The target is the Cyclic-phosphate processing Receiver domain-containing protein from Acidobacteriota.

Target sequence: MTERILIVEDDEGRCNWFRAQLLNYELDITCDVTEAICWLKERDYRVIFLDHDLVTEQYEATDFDDERTGYAVAQWLAAHPEYQREAEIVIHSLNYPGAERMLRVLQESGRQARHIPFTTLMMDPPL

Starting nanobody, the first template, numbered straight along the chain: EVQLQASGGGFVQPGGSLRLSCAASGATSRVRLMGWFRQAPGKEREFVSAIDLRKGERHYYADSVKGRFTISRDNSKNTVYLQMNSLRAEDTATYYCAWELLDSNGNLYPYWGQGTQVTVSS

Structure prediction before any mutation:
């Protein structure tokens, strides 16, 4: 009966914003790629919000360590089209190069995905 | 309450340069992000550049402006800048600044400035 929303985000201020905006939904919130994928296998979501930057220890000279970013979640969703078939995916990152890579891989796999930077999302809250 | 004032727009020939400024007035809490967005007539507002202060300082650019635009800030003046070089007709748009602030109660608020017009034409 109550619909679920997945939020992949590490920033507590943004997480609290989501909680305040989405009171009528069950929220699953994590910054851990492995936990997010575990939940994607077990639960159905109406909307999946993905940030790109999930840990503070990113290589600044390289953006090649995708295993610990939201890109890993996007890649998994693209590779497993049998999961979350009806979910809308919203990439809310302000890391534009990362967000566009995520958007591309999701859209090329046939997923319903949009890039809505968090500042824009706050002006026009979802749901 | 914070108000954002964007300025520095104008008319410029292709290949020219402009520098946009966005100054915050009022009581500013913890600034988390300072960004520039633009909107051309008939198009959706699009991301241009941002400074993300949440985990150190990181600068982001849209692919269409990377290498031509440089974002910077002056924390002592609560101001963010966008240096726009090698301007093209496709850069013609209204440019908006937007900041993400965290107040003393832990609430996030977006603040958007009024736009400043940039027109690149022969």
């Amino acid at each position: 009966m109550t619909e679920r929303i997945l939020i992949v985000e590490d920033d507590e201020g943004r997480c609290n914003w989501f909680r305040a905006q989405l009171l009528n939904y069950e929220l699953d919130i994590t910054c851990d790629v492995t936990e997010a994928i575990c939940w994607l296998k077990e639960r159905d979501y109406r909307v999946i919000f993905l940030d790109h930057d999930l840990v503070t220890e990113q290589y600044e000279a390289t953006d090649f360590d995708d295993e610990r970013t939201g890109y890993a979640v996007a890649q998994w969703l693209a590779a497993h089209p049998e999961y979350q078939r009806e979910a809308e995916i919203v990439i809310h990152s302000l890391n534009y190069p990362g967000a566009e890579r995520m958007l591309r891989v999701l859209q090329e796999s046939g997923r319903q995905a949009r890039h809505i930077p968090f500042t824009t999302l706050m002006m026009d809250p979802p749901l | 309450e914070v108000q954002l004032q964007a300025s520095g727009g104008g008319f410029v020939q292709p290949g020219g340069s402009l520098r946009l400024s966005c100054a915050a007035s009022g009581a500013t809490s913890r600034v988390r992000l300072m960004g520039w967005f633009r909107q051309a007539p008939g198009k959706e507002r699009e991301f241009v550049s941002a400074i993300d202060l949440r985990k150190g300082e990181r600068h982001y650019y849209a692919d269409s402006v990377k290498g031509r635009f440089t974002i910077s800030r002056d924390n002592s003046k609560n101001t963010v800048y966008l240096q726009m070089n090698s301007l093209r007709a496709e850069d013609t748009a209204t440019y908006y600044c937007a900041w993400e602030l965290l107040d003393s109660n832990g609430n996030l608020y977006p603040y958007w400035g009024q736009g400043t017009q940039v027109t690149v034409s022969s």

Every structure and every outcome below is a computed prediction; nothing here was measured in an assay.

How is binding affected by swapping Leu108 to Tyr in CDR3, the nanobody's third binding loop?

Prediction: Negatively, and by a large margin, so the template stays as it is. In the template, the binder's Leu108 packs against the target's Gly13, Arg14, Phe118 and Met122. The model can't place Tyr108 with any confidence. A plausible reason is size and polarity: Tyr is bulkier than Leu and carries a hydroxyl into a spot that a compact, greasy side chain had filled.

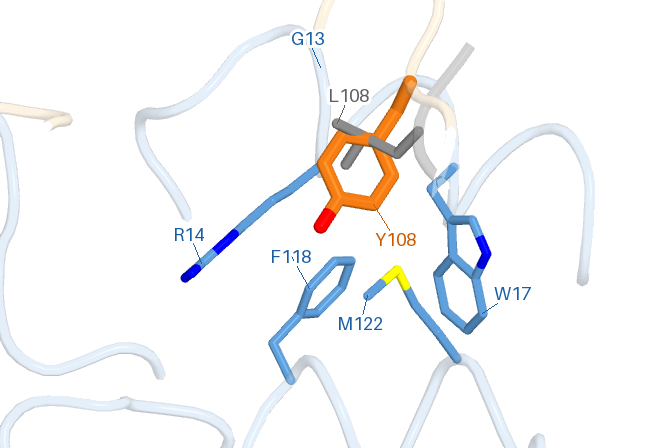
Leu108 to Tyr on the binder, with the target's Gly13, Arg14, Trp17, Phe118 and Met122; the old side chain is gray, the new one orange and the target's residues blue. Each close-up shows one of several predicted models, with close polar atoms joined by dashes; the text goes by what most predictions agree on, which may be fewer bonds.

Statement: swapping Arg54 to Trp in CDR2 and Leu108 to Val in CDR3 would impair recognition of the target. True?

Prediction: True, recognition would be impaired, and the template is unchanged. Arg54 sits close to the target's Arg14, a like charge. Trp54 leaves that behind, hydrogen-bonds to Asp10 and packs on Asp11 and Tyr59. Val108, though, keeps only Gly13 and Met122, losing Arg14 and Phe118. Val is smaller than Leu, which probably explains the thinner packing, but the two swaps came together, so the loss can't be pinned on either.

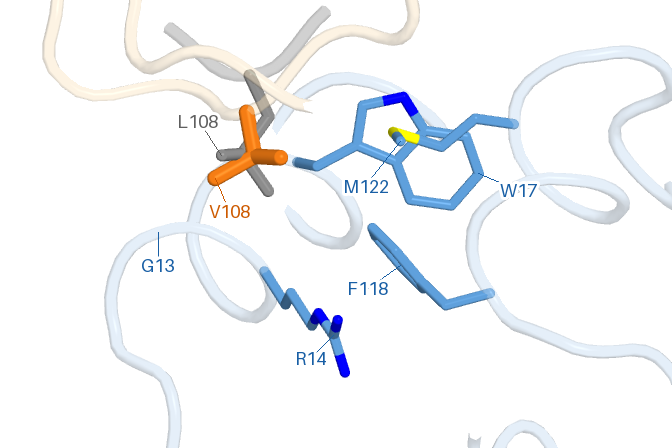
Leu108 to Val on the binder, with the target's Gly13, Arg14, Trp17, Phe118 and Met122.

Is the Leu33 to Phe mutant, changed in CDR1, a stronger binder?

Prediction: No, it's expected to be a weaker binder, so Leu33 stays. Leu33 packs on the target's Leu94, and Phe33 does the same. The contacts don't explain the drop. Phe's extra bulk may fit less comfortably here, but that is only a guess.

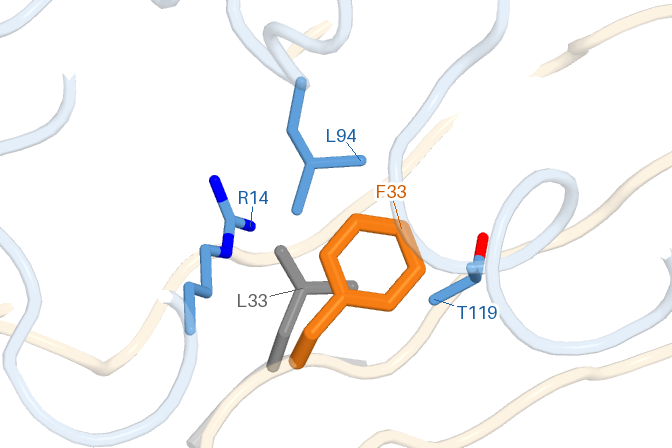
Leu33 to Phe on the binder, with the target's Arg14, Leu94 and Thr119.

Relative to the template, is the mutant with Lys55 to Tyr in CDR2 and Pro110 to Val in CDR3 a tighter or a looser binder?

Prediction: Looser, so neither swap is kept. Lys55 forms a salt bridge with the target's Asp10; Tyr55 keeps a hydrogen bond to the same residue but has no positive charge. Val110 packs on Met122, just as Pro110 does. Losing the charge pair is the likelier cause, though the paired swaps leave that unproven.

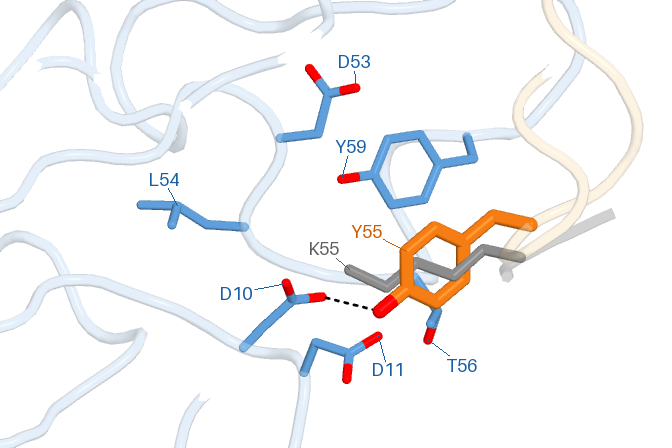
Lys55 to Tyr on the binder, with the target's Asp10, Asp11, Asp53, Leu54, Thr56 and Tyr59.

What would you expect swapping Arg32 to Tyr in CDR1 and Arg58 to Thr in CDR2 to do to the strength of binding, if anything?

Prediction: Probably strengthen it. Both swaps are carried forward in a new template. Arg32 has a salt bridge with the target's Asp11. Tyr32 trades it for a hydrogen bond to Asp11, another to the backbone of Gly13, and packing on both residues. An aromatic ring with a polar hydroxyl can do both jobs, which may be why it suits this spot. Position 58 has only glancing contact with the target before and after. Elsewhere, the binder's Glu100 loses its salt bridge with Arg14 and now packs on Thr119, while Ala62 no longer packs on Tyr96. The pair was tested together, so Tyr32's share of the gain is an inference.

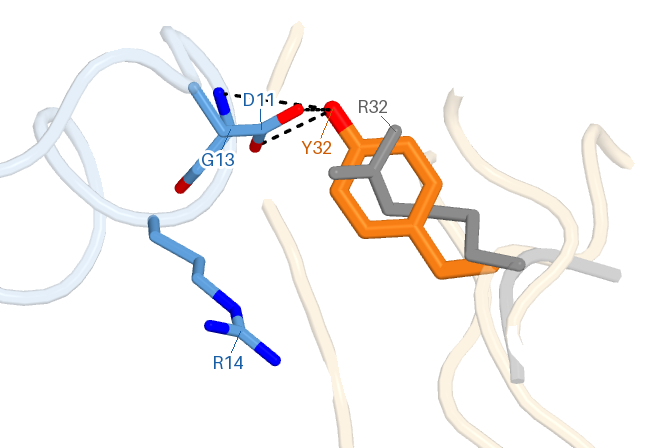
Arg32 to Tyr on the binder, with the target's Asp11, Gly13 and Arg14.

Evaluate how swapping Lys55 to Leu in CDR2 affects this binder compared with the template.

Prediction: It probably underperforms the template by a wide margin, and Lys55 stays. Lys55 pairs with the target's Asp10 and also packs on Thr56 and Tyr59. Leu55 keeps the packing but can't form the salt bridge. With a single swap the reading is cleaner: an uncharged, greasy side chain leaves the acidic Asp10 unanswered, and a new contact between the binder's Ala62 and Tyr96 doesn't appear to compensate.

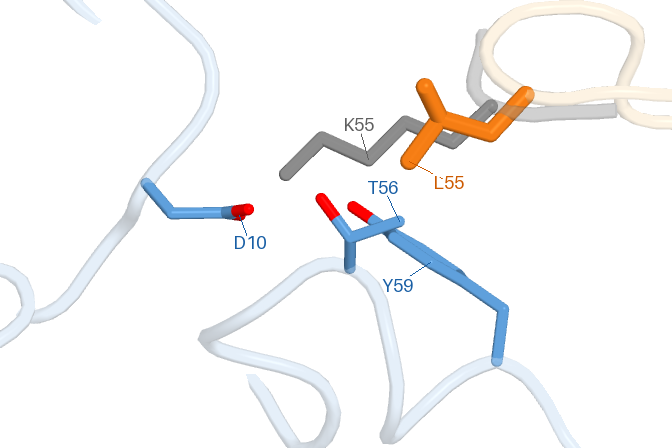
Lys55 to Leu on the binder, with the target's Asp10, Thr56 and Tyr59.

How is binding affected by swapping Tyr32 to Phe in CDR1 and Pro110 to Gln in CDR3?

Prediction: Negatively, so the template keeps Tyr32 and Pro110. Phe has no hydroxyl, and both of Tyr32's hydrogen bonds vanish, leaving little more than a brush against the target's Asp11. Gln110 still packs on Met122 and adds a hydrogen bond to the backbone of Thr119, while the binder's Trp112 loses its packing on Thr119. The missing hydroxyl is a reasonable suspect, but Gln110 can't be ruled out.

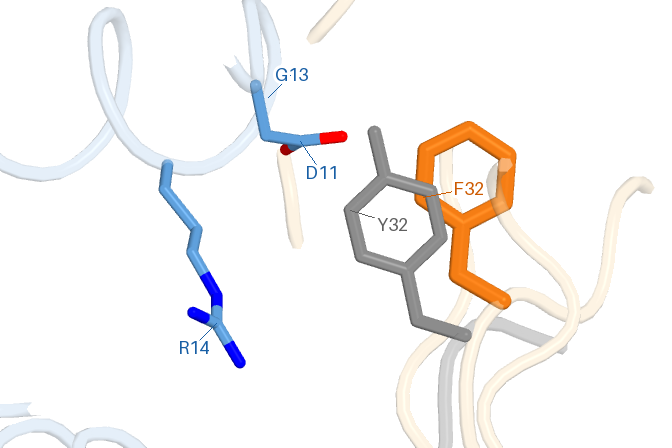
Tyr32 to Phe on the binder, with the target's Asp11, Gly13 and Arg14.

Statement: swapping Pro110 to Leu in CDR3 would impair recognition of the target. True?

Prediction: Not true; recognition would improve, and Leu110 joins the template. Pro110 packs on the target's Met122 alone, whereas Leu110 reaches Thr119, Met122 and Met123. Glu100 and Trp112 both give up packing on Thr119, but the model still favors the swap. Leu's larger greasy surface probably suits the two methionines.

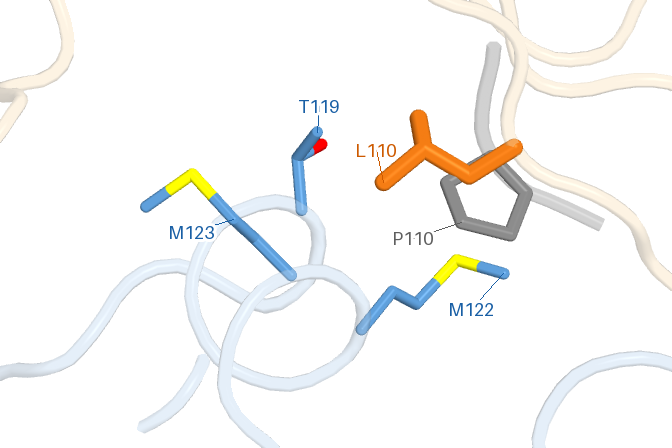
Pro110 to Leu on the binder, with the target's Thr119, Met122 and Met123.

Is the Leu102 to Thr mutant, changed in CDR3, a stronger binder?

Prediction: No, it's expected to be a far weaker one, so Leu102 stays. That is surprising from direct contacts alone: Leu102 only grazes the target's Gly13, and Thr102 has no lasting contact. The changes lie elsewhere. Tyr32 loses its hydrogen bond to Asp11, Glu100 loses one to Thr119, and Leu110 no longer packs on Met123, while Arg54 gains packing on Asp11 and Tyr60 a hydrogen bond to Asp53. Perhaps the smaller, more polar Thr supports the loop less well, but the contacts don't settle it.

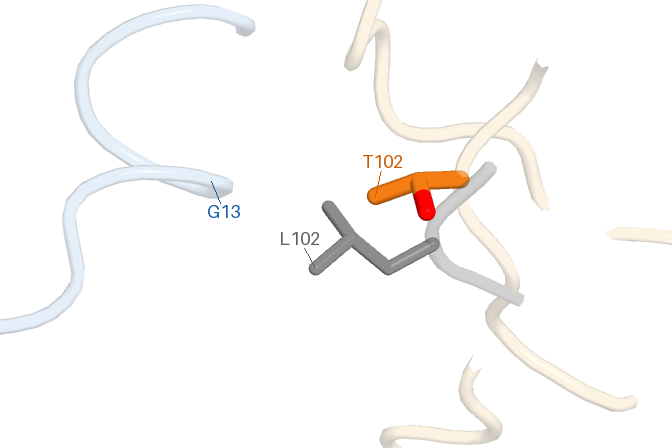
Leu102 to Thr on the binder, with the target's Gly13.

Relative to the template, is the mutant with Arg54 to Glu in CDR2 and Tyr109 to Arg in CDR3 a tighter or a looser binder of the target?

Prediction: Much looser, and neither swap is kept. In the current template, Arg54 has a salt bridge with the target's Asp11 and packs on Arg14, despite the like charge there. Tyr109 only skims Met122. Neither new side chain can be placed reliably. Reversing the charge beside Asp11 would be expected to cause repulsion, though Arg109 may share the blame.

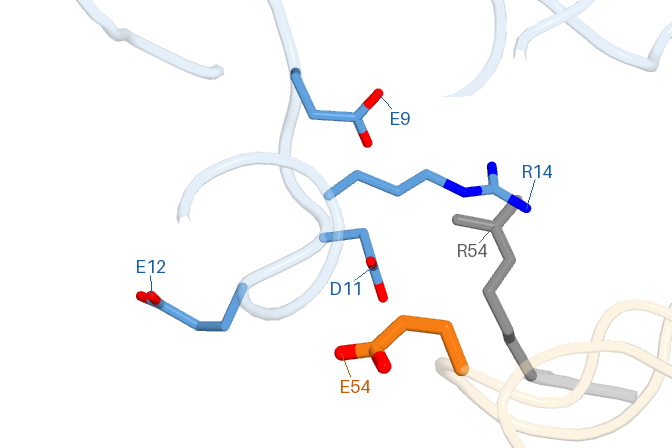
Arg54 to Glu on the binder, with the target's Glu9, Asp11, Glu12 and Arg14.

What would you expect swapping Lys55 to Arg in CDR2 to do to the strength of binding, if anything?

Prediction: Probably nothing, and the template keeps Lys55. Arg55 holds the salt bridge with the target's Asp10 and adds packing on Thr56. Since both side chains are positively charged, a similar result makes sense.

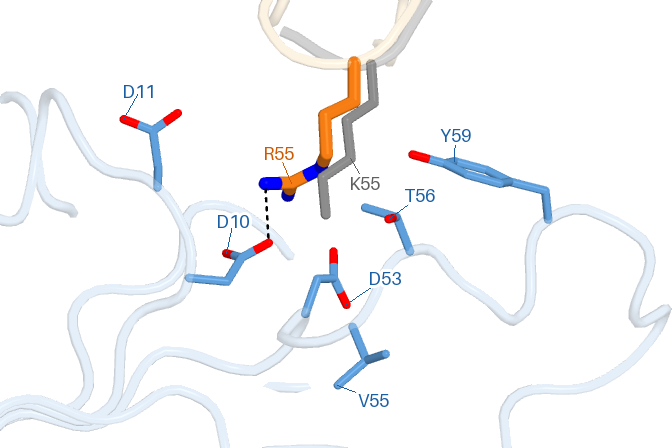
Lys55 to Arg on the binder, with the target's Asp10, Asp11, Asp53, Val55, Thr56 and Tyr59.

Evaluate how swapping Lys55 to Arg in CDR2 together with Glu100 to Val in CDR3 affects this binder compared with the template.

Prediction: It probably underperforms the template badly, so both positions stay put. Glu100 hydrogen-bonds to the target's Thr119 and packs on Met122; Val100 keeps only the packing. Here Arg55 finds no stable partner, and Leu110 loses Thr119. New contacts, from Leu33 to Thr119 and from the backbone of Gly106 to Asn16, don't appear to make up for it. Lys55 to Arg alone is predicted to be neutral, so suspicion falls on nonpolar Val100, alone or in combination.

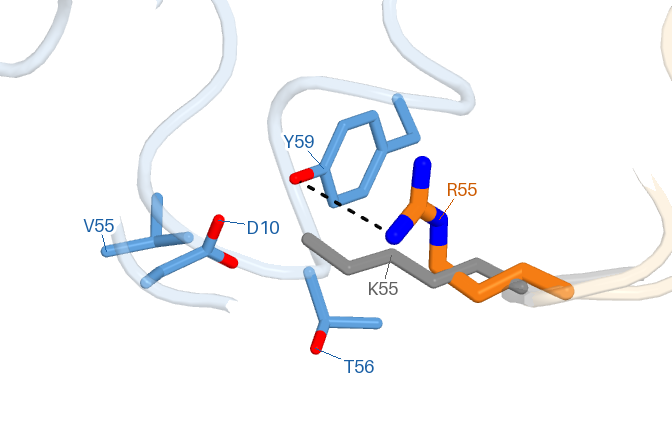
Lys55 to Arg on the binder, with the target's Asp10, Val55, Thr56 and Tyr59.

How is binding affected by swapping Tyr109 to His in CDR3?

Prediction: It isn't, really, and Tyr109 remains in the template. Both side chains make only slight contact with the target's Met122, so there is probably little to gain or lose.

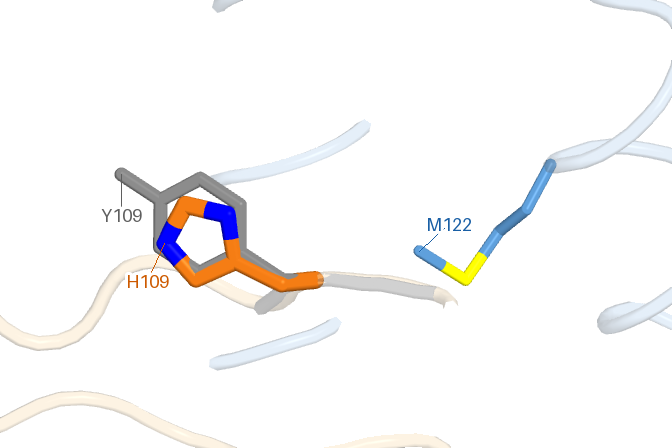
Tyr109 to His on the binder, with the target's Met122.

Statement: swapping Arg54 to Ser in CDR2 and Glu100 to Val in CDR3 would impair recognition of the target. True?

Prediction: True, recognition would be impaired, and the template stands. Ser54 is short and uncharged, and it gives up the salt bridge to do little more than touch the target's Asp11. Val100 again loses the hydrogen bond to Thr119 while still packing on Met122, and Leu110 loses Thr119. Tyr32 and Asp52 pick up a hydrogen bond and a salt bridge with Arg14, evidently not enough in the model. The two swaps' shares can't be separated.

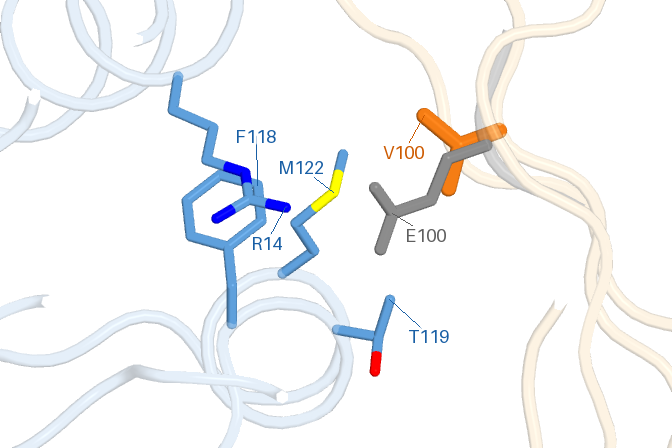
Glu100 to Val on the binder, with the target's Arg14, Phe118, Thr119 and Met122.

Is the mutant with Lys55 to Arg in CDR2 and Ser104 to Asp in CDR3 a stronger binder?

Prediction: No, it should bind about as well, and the template is left alone. Arg55 keeps the salt bridge with the target's Asp10, and position 104 has no lasting contact with either side chain. With the charge pair intact, little change is a sensible result.

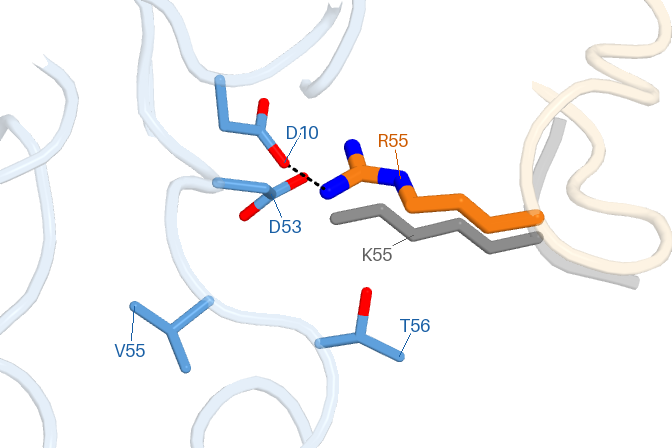
Lys55 to Arg on the binder, with the target's Asp10, Asp53, Val55 and Thr56.

The overall best is therefore the template carrying Arg32 to Tyr, Arg58 to Thr and Pro110 to Leu. It is predicted to be far better than the starting nanobody, with moderate confidence in its modelled interface.

Final sequence: EVQLQASGGGFVQPGGSLRLSCAASGATSRVYLMGWFRQAPGKEREFVSAIDLRKGETHYYADSVKGRFTISRDNSKNTVYLQMNSLRAEDTATYYCAWELLDSNGNLYLYWGQGTQVTVSS

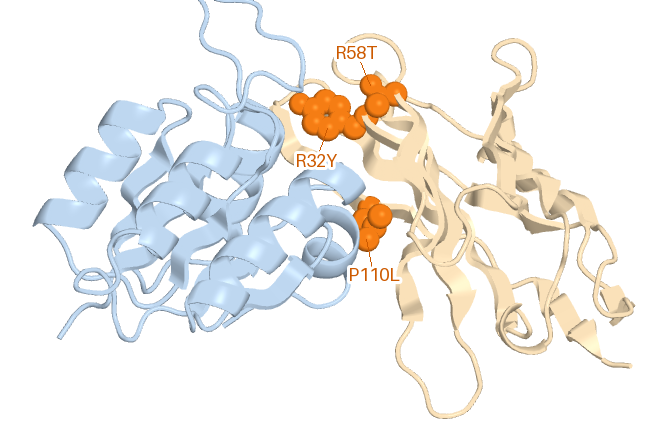
The whole final complex, with the target pale blue, the binder pale orange and the side chains that differ from the start shown as orange spheres.

So what does this target want from a binder? The predictions favor matching two neighboring surfaces. The first is acidic, around Asp10 and Asp11. Position 55 wants a positive charge: Lys and Arg look interchangeable, Leu fares far worse, and Tyr also falls short, though in a paired test. Position 54 seems to favor Arg; Trp, Glu and Ser all appear in weaker mutants, always alongside another swap. At position 32, Tyr looks best, probably because it offers both a ring and a hydroxyl.

The second surface is greasier, built from Phe118, Thr119, Met122 and Met123. Position 108 favors Leu: Tyr is much worse, and Val appears in a weaker pair. Position 110 also favors Leu, which covers more of this patch than Pro. Between these residues, Glu100 seems worth keeping for its hydrogen bond to Thr119, since both mutants with Val there look weaker.

Leu33 and Leu102 are also best left alone, even though their contacts don't fully say why. Positions 104 and 109 are more forgiving, with Ser104 to Asp and Tyr109 to His making little predicted difference. Above all, avoid removing the positive charge that faces Asp10, and be wary of placing a negative one beside Asp11.